# Designing a nanobody against an ASCH domain-containing protein

The nanobody covers a surface of this ASCH domain-containing protein formed mainly by β-strands, with a loop and some helix alongside. Lysines lie there among aromatic and aliphatic side chains. All structures and binding effects described here are computed, and none is measured.

Target sequence: MSYFYDTFMGYRRKQWLRSIHAIEVQTGGSWHRGVINKKLVEGDTLVIYATFPTLDSVACTIDASRLIDTRGEVAAYQQRTINKVEGQGTMIKLSIPIYEVTA

Starting nanobody: QVQLVESGGGLVQAGGSLRLSCAASGSLSSYEVMGWYRQAPGKERELVAAIFIGDGSTYYADSVKGRFTISRDNAKNTVYLQMNSLKPEDTAVYYCAAVLSDDDPDYWGQGTQVTVSS

Structure prediction before any mutation:
């Protein structure tokens, strides 16, 4: 049984999305800032789509993604393994479920 | 494997219009996002328009807002880019792109040249 009503939690998820300023991906030990193309809440999940122009047309392995909040601090980190070859693009979708955990 | 085939590029005078088409293998419902990138000589490839398949919402780069329109035809598994009021700075190779899942890289087609003369 959830403690919080669904509508309250939905609004909190929207507030969390508004606090995200940027998304970055790591390849070759370096972080690359992306362009956020869309942010939304789908059910209990925060969803962010972003593109990385500096990595387009370059073969690389993306091994992490992170979110930067409006204060400039790292808000979230996710290990990933995305192997891209030359001639593939770099739109990244981040899906972050936010839900109440109850005993 | 994703297969994307662009068509509709060509030479057009400034102020003119072109419609690009991208035929995708398989059903469009299999993709998360379909879109169009462009790359001019000596420039980075940029996303100019995208359609998010789940809810039908769209994204446009600021440089093309109001002039370009992305759309789809699910029955034909095809995505379109209607380009109006074309400018010489729109000259580029245009690539159709597809995102299958969040763990896969984007897939691009071979590209179609658009050239806008003054």
């Amino acid at each position: 049984m959830s403690y919080f009503y669904d509508t309250f939690m939905g609004y909190r998820r929207k507030q969390w999305l508004r606090s995200i300023h940027a998304i970055e991906v790591q390849t070759g030990g370096s972080w690359h800032r992306g362009v956020i193309n869309k942010k939304l809440v789908e059910g209990d999940t925060l969803v962010i789509y972003a593109t990385f122009p500096t990595l387009d047309s370059v073969a690389c392995t993306i091994d992490a993604s992170r979110l930067i909040d409006t204060r400039g601090e790292v808000a979230a980190y996710q290990q990933r393994t995305i192997n891209k070859v030359e001639g593939q693009g770099t739109m990244i979708k981040l899906s972050i479920p936010i839900y109440e955990v109850t005993a | 494997q994703v297969q994307l085939v662009e068509s509709g590029g060509g030479l057009v005078q400034a102020g003119g219009s072109l419609r690009l088409s991208c035929a995708a293998s398989g059903s469009l419902s299999s993709y998360e996002v379909m879109g169009w990138y462009r790359q001019a000589p000596g420039k980075e490839r940029e996303l100019v328009a995208a359609i998010f398949i789940g809810d039908g919402s769209t994204y446009y780069a600021d440089s093309v807002k109001g002039r370009f329109t992305i759309s789809r035809d699910n029955a034909k598994n095809t995505v379109y880019l209607q380009m109006n009021s074309l400018k010489p700075e729109d000259t580029a190779v245009y690539y159709c792109a597809a995102v299958l899942s969040d763990d896969d890289p984007d897939y691009w087609g071979q590209g179609t040249q658009v050239t806008v003369s003054s």

Numbering is sequential along each chain, with no antibody scheme. Mutations always belong to the binder. Each design is built on and compared with the working design, the best so far.

## Design 1. V33L and D106Y

Once V33L and D106Y are in the sequence, predicted affinity is lower. V33 in CDR1 rests against target Y49 and M91, while D106 in CDR3 hydrogen-bonds to the backbone of target G89, T90 and M91. Larger side chains may crowd these sites, but the variant has no reliable pose to show it.

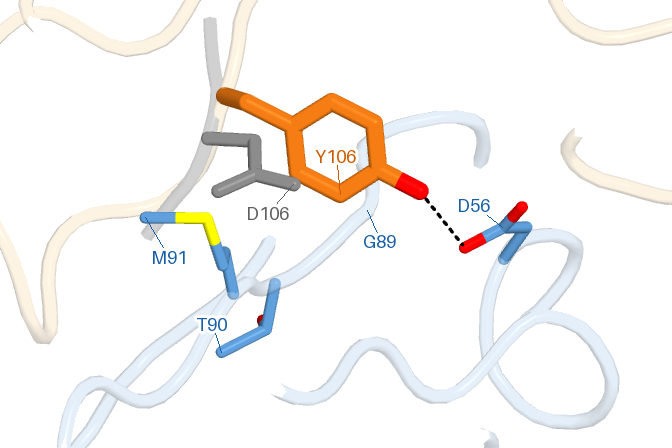
D106Y beside target G89, T90 and M91, with the old side chain gray, the new one orange and target residues blue. Dashes in these pictures mark polar contacts in a single prediction; the text goes by what most predictions agree on, which may be fewer bonds.

## Design 2. D55R

For this binder, D55R is predicted to hinder binding. D55 in CDR2 forms a salt bridge with target K38. The variant's placement is uncertain, but reversing the charge plausibly leaves that lysine without an acidic partner.

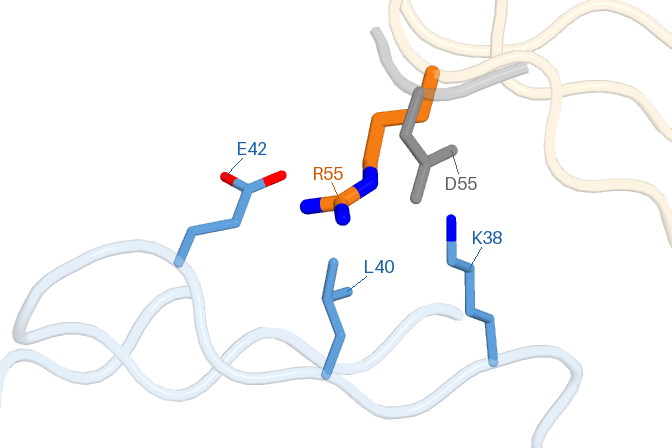
D55R, overlaid on the earlier pose, near target K38, L40 and E42.

## Design 3. F52A, S57T, D103N and D104S

In terms of predicted binding, F52A, S57T, D103N and D104S together are a step backward. In CDR2, F52 lies against target K38 and Y49, and S57 hydrogen-bonds to that lysine. In CDR3, D103 pairs with target R80, and D104 grazes target I82. Losing the ring or the charge could matter, though no dependable pose emerges.

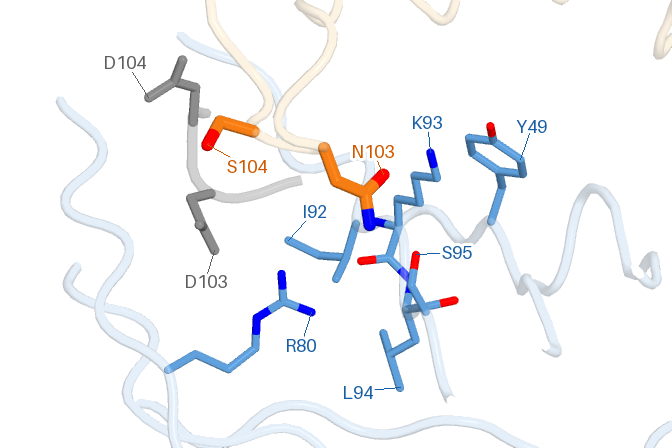
D103N and D104S, overlaid on the earlier pose, near target R80 and K93.

## Design 4. V33I, D104G, P105N and D106I

V33I, D104G, P105N and D106I may render the binder less potent, according to the prediction. P105 sits against target I82, K84 and Q88. Replacing it while adding a glycine next door could loosen CDR3, but the model cannot place this variant, and no mutation can be singled out.

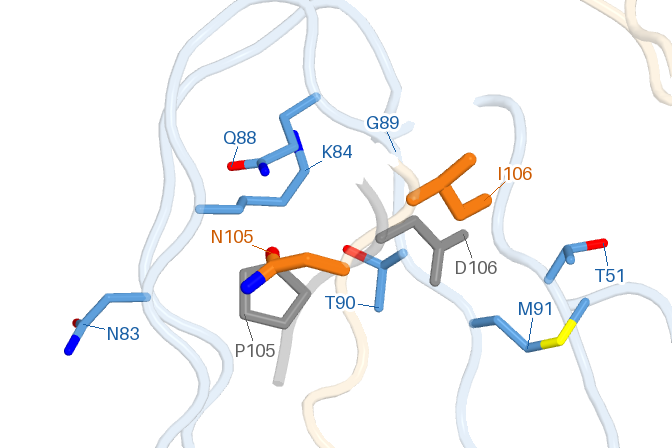
D106I and P105N near target K84, Q88, G89 and M91.

## Design 5. E32D, D55L, Y59R and P105R

The computed result for E32D, D55L, Y59R and P105R is weaker binding. E32 in CDR1 hydrogen-bonds to target Y49 and pairs with target K93, while Y59 in CDR2 leans on target N37. The new contacts are unresolved. Shortening one acid, removing another and adding arginines probably suits this lysine-bearing surface poorly.

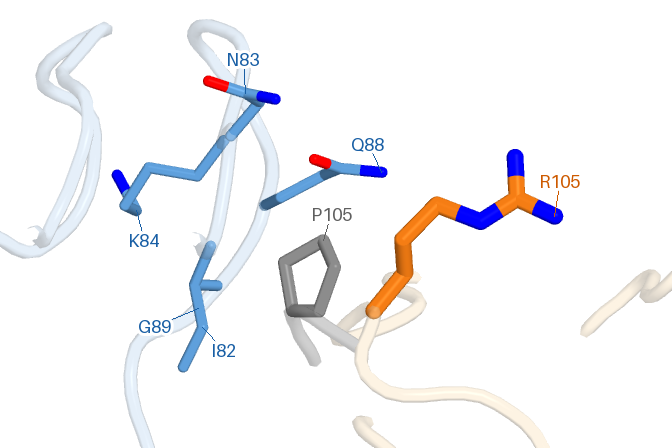
P105R, overlaid on the earlier pose, near target I82, K84 and Q88.

## Design 6. D55Y, S57R, D102E and P105S

With D55Y, S57R, D102E and P105S in place, affinity is expected to fall. Target K38 loses its acidic partner and may face an arginine. D102, which touches target R80 and K93, grows longer, and P105 gives way to a small polar residue. Without a trustworthy pose, their effects remain speculative.

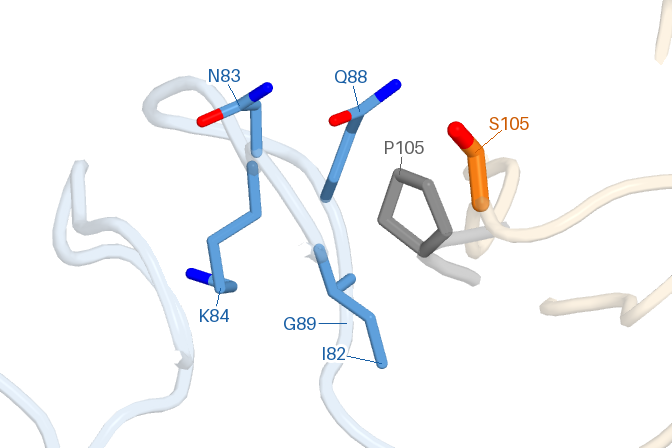
P105S, overlaid on the earlier pose, near target I82, K84 and Q88.

## Design 7. D55T

For this binder, D55T hinders modelled binding. Threonine is small and polar, but cannot form a salt bridge with target K38. Although the pose is uncertain, this result and D55R both suggest that the lysine needs a negative charge nearby.

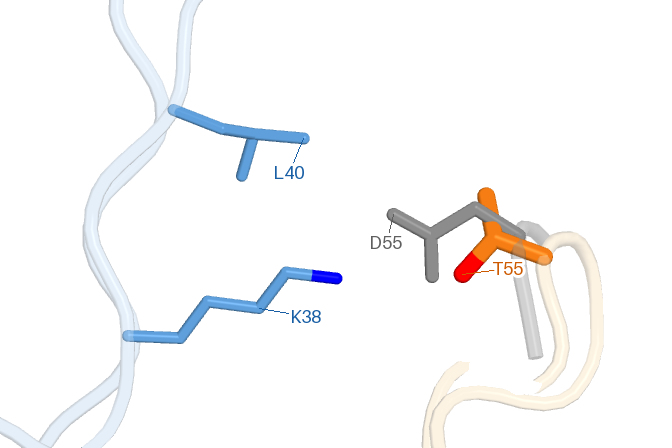
D55T, overlaid on the earlier pose, near target K38 and L40.

## Design 8. D106L

In terms of predicted binding, D106L is an improvement, and it enters the working design. Leucine keeps the backbone-to-backbone hydrogen bond with target G89 and still lies against target G89 and T90. It gives up the aspartate's hydrogen bonds to the backbone of target T90 and M91. Covering this strand with a nonpolar side chain may cost less than stripping water from a charged one.

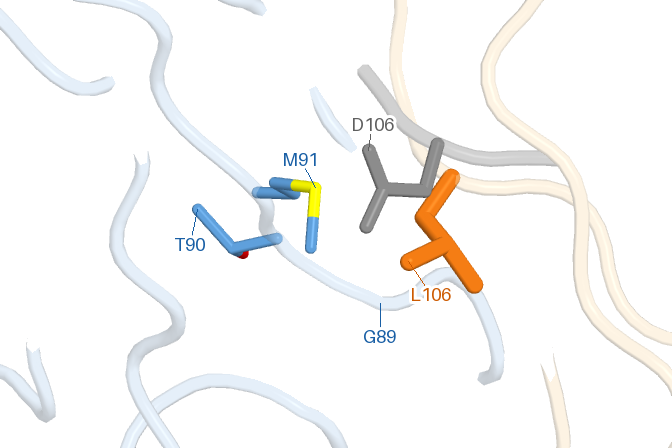
D106L beside target G89, T90 and M91.

## Design 9. L106N and Y107P

L106N and Y107P are expected to make the binder less potent. N106 gains a hydrogen bond to the backbone of target M91, but the backbone pairing with target G89 disappears. Y107 brushes target Q88, whereas P107 makes no lasting contact. Either the polar side chain or proline's constraint on the loop could be responsible.

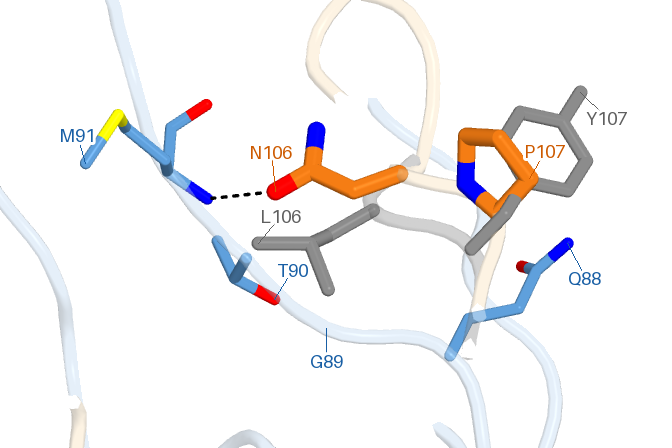
L106N and Y107P near target Q88, G89, T90 and M91.

## Design 10. D104N and L106E

For D104N with L106E, the computation gives weaker binding. D104 only skims target M91 at this stage, whereas L106 lies directly on target G89 and T90. Returning a charge to position 106 is a plausible cause, though the variant cannot be placed reliably.

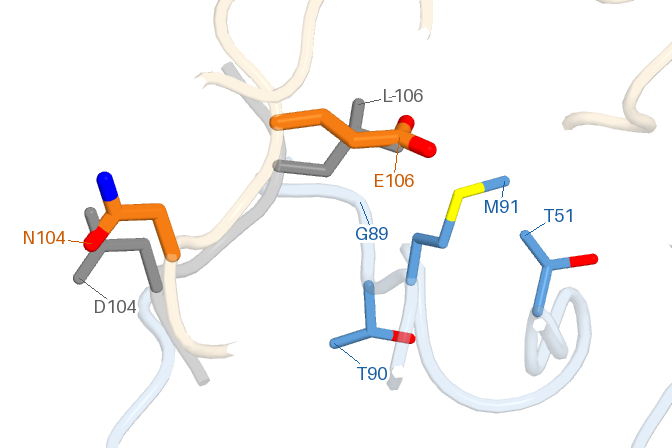
L106E and D104N near target G89, T90 and M91.

## Design 11. V33E and S57F

Once V33E and S57F are introduced, predicted affinity is much lower. One puts a charge where valine meets the nonpolar target M91. The other replaces a hydrogen-bond partner of target K38 with a bulky ring. Both seem poor chemical matches, but no convincing pose is available to tell them apart.

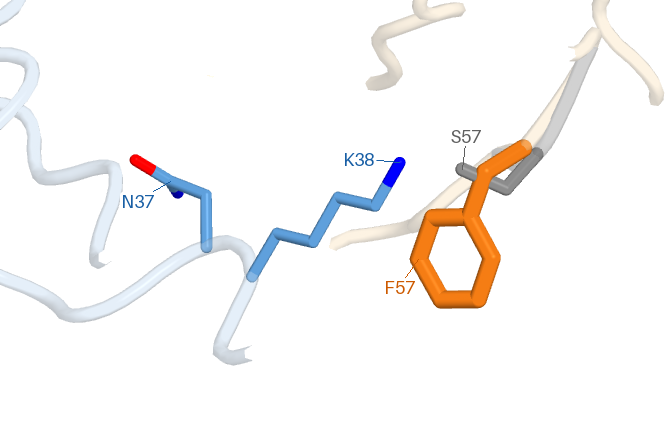
S57F, overlaid on the earlier pose, near target N37 and K38.

## Design 12. D102E and L106E

For this binder, D102E with L106E is predicted to hinder binding severely. D102 now forms a salt bridge with target K93, which a longer acid might disturb, and the leucine on target G89 and T90 again becomes charged. The resulting contacts are unknown. Both designs containing L106E lose ground, though neither isolates it.

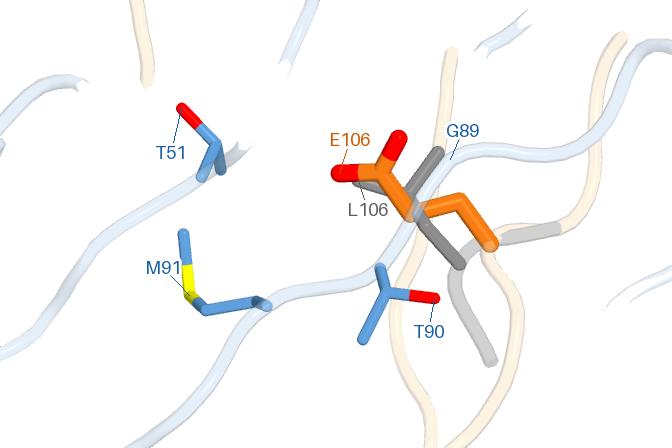
L106E near target T51, G89, T90 and M91.

## Design 13. P105I and Y107F

In terms of predicted binding, P105I with Y107F is a large improvement, and both join the working design. P105 by now touches only target Q88, while I105 also reaches target K84. F107, like the tyrosine, merely brushes target Q88.

Neighbouring contacts shift too. D104 takes over from D103 in pairing with target R80 and touching target I82, and gains a backbone-to-backbone hydrogen bond with target M91. D102 stops resting against target K93. Replacing proline may let CDR3 settle along the strand, although the two mutations are not tested separately.

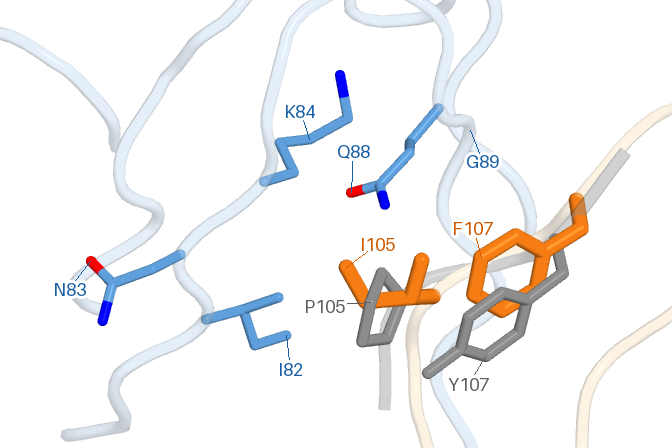
P105I and Y107F near target I82, K84 and Q88.

## Design 14. V33I, Y59N, D104V and F107L

V33I, Y59N, D104V and F107L are predicted to leave the binder far less potent. They enlarge the residue against target M91 and remove the rings beside target N37 and Q88. Valine at 104 cannot pair with target R80, and its branching might disturb the backbone bond to target M91. With no credible pose, the cause stays open.

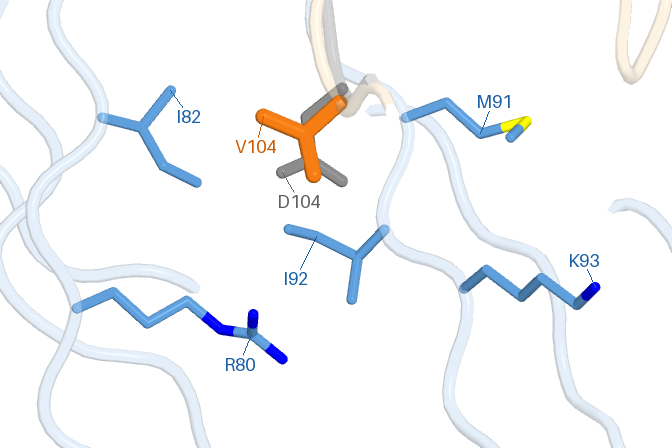
D104V near target R80, I82 and M91.

## Design 15. E32V and D104E

The computed outcome for E32V with D104E is weaker binding. E104 preserves the aspartate's contacts and adds others with target I92 and the backbone of target K93. V32, however, loses the hydrogen bond to target Y49 and the salt bridge with target K93, and V99 in CDR3 leaves target M91. Losing E32 is the likelier cause, although it is not isolated.

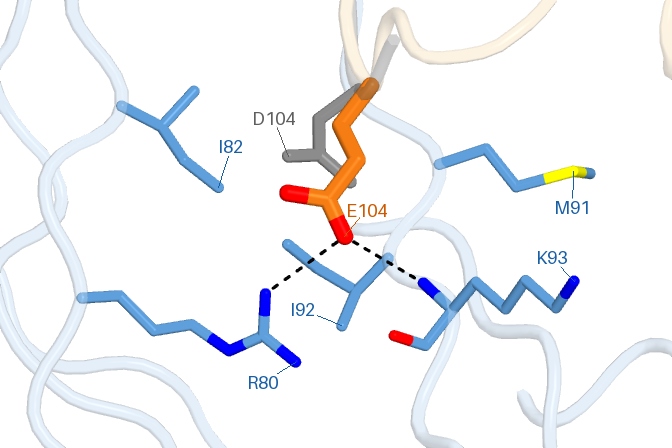
D104E near target R80, I82, M91, I92 and K93.

## Design 16. D55R, S57D, L100E and D104A

Once D55R, S57D, L100E and D104A are in the sequence, predicted affinity is higher, and all four enter the working design. D57 takes over the salt bridge with target K38. R55 extends across target L40, E42 and Y49 and hydrogen-bonds to the tyrosine, despite approaching the positive target K93. D55R is unfavorable alone, so the replacement acid may be what permits it here.

A104 gives up the salt bridge with target R80 but retains the contact with target I82 and the backbone bond to target M91. Position 100 in CDR3 has no persistent contact before or after. Binder T58 gains a backbone hydrogen bond to target K38.

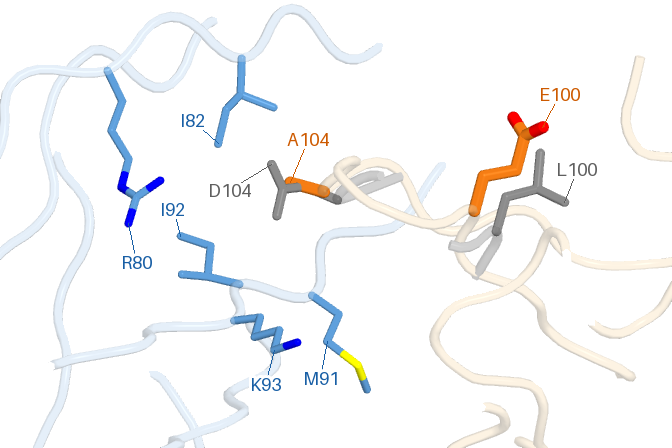
D104A and L100E, with target R80, I82, M91 and K93.

## Design 17. Y59W and I105L

For this binder, Y59W with I105L is expected to hinder binding, so neither is kept. W59 stays against target N37 and adds a hydrogen bond to its backbone. L105 touches target I82, K84 and Q88, just as isoleucine now does. These contacts do not explain the decline, though small losses elsewhere, including binder L47 leaving target N37, may contribute.

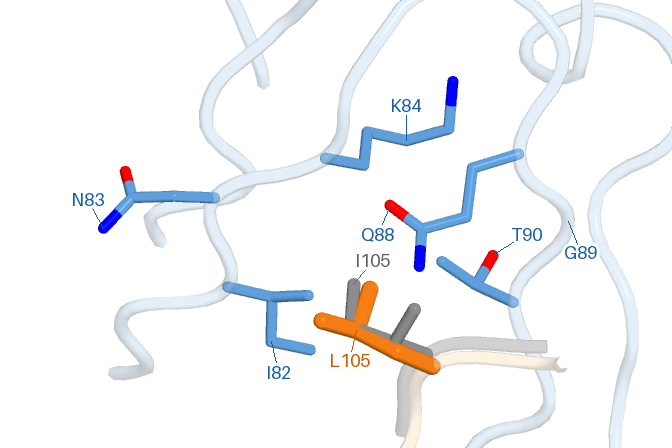
I105L near target I82, K84 and Q88.

## What the target asks of a binder

The best overall is design 16, predicted to bind far better than the start, with a confidently modelled interface. It carries D55R, S57D, L100E, D104A, P105I, D106L and Y107F.

Final nanobody: QVQLVESGGGLVQAGGSLRLSCAASGSLSSYEVMGWYRQAPGKERELVAAIFIGRGDTYYADSVKGRFTISRDNAKNTVYLQMNSLKPEDTAVYYCAAVESDDAILFWGQGTQVTVSS

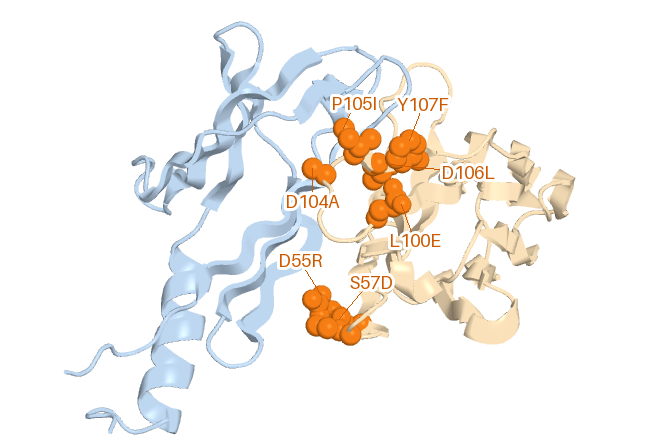
The final complex, with the target pale blue, the binder pale orange and side chains that differ from the start as orange spheres.

The predictions favor a CDR3 whose backbone pairs with target G89 and M91 through positions 106 and 104. They prefer leucine at 106 and, alongside F107, isoleucine at 105. A small alanine can serve at 104 without a salt bridge.

They also favor acidic partners for the target's lysines: E32 for target K93, and an aspartate at 55 or 57 for target K38. With the acid at 57, arginine at 55 can reach target Y49. Binder V33, F52 and V99 cover target Y49 and M91, Y59 meets target N37, and framework W108 lies on the loop at target G87 and Q88.

The changes to avoid are those that leave target K38 without an acid and, more tentatively because they come in combinations, those that replace E32, enlarge or charge position 33, or put a polar side chain at 106.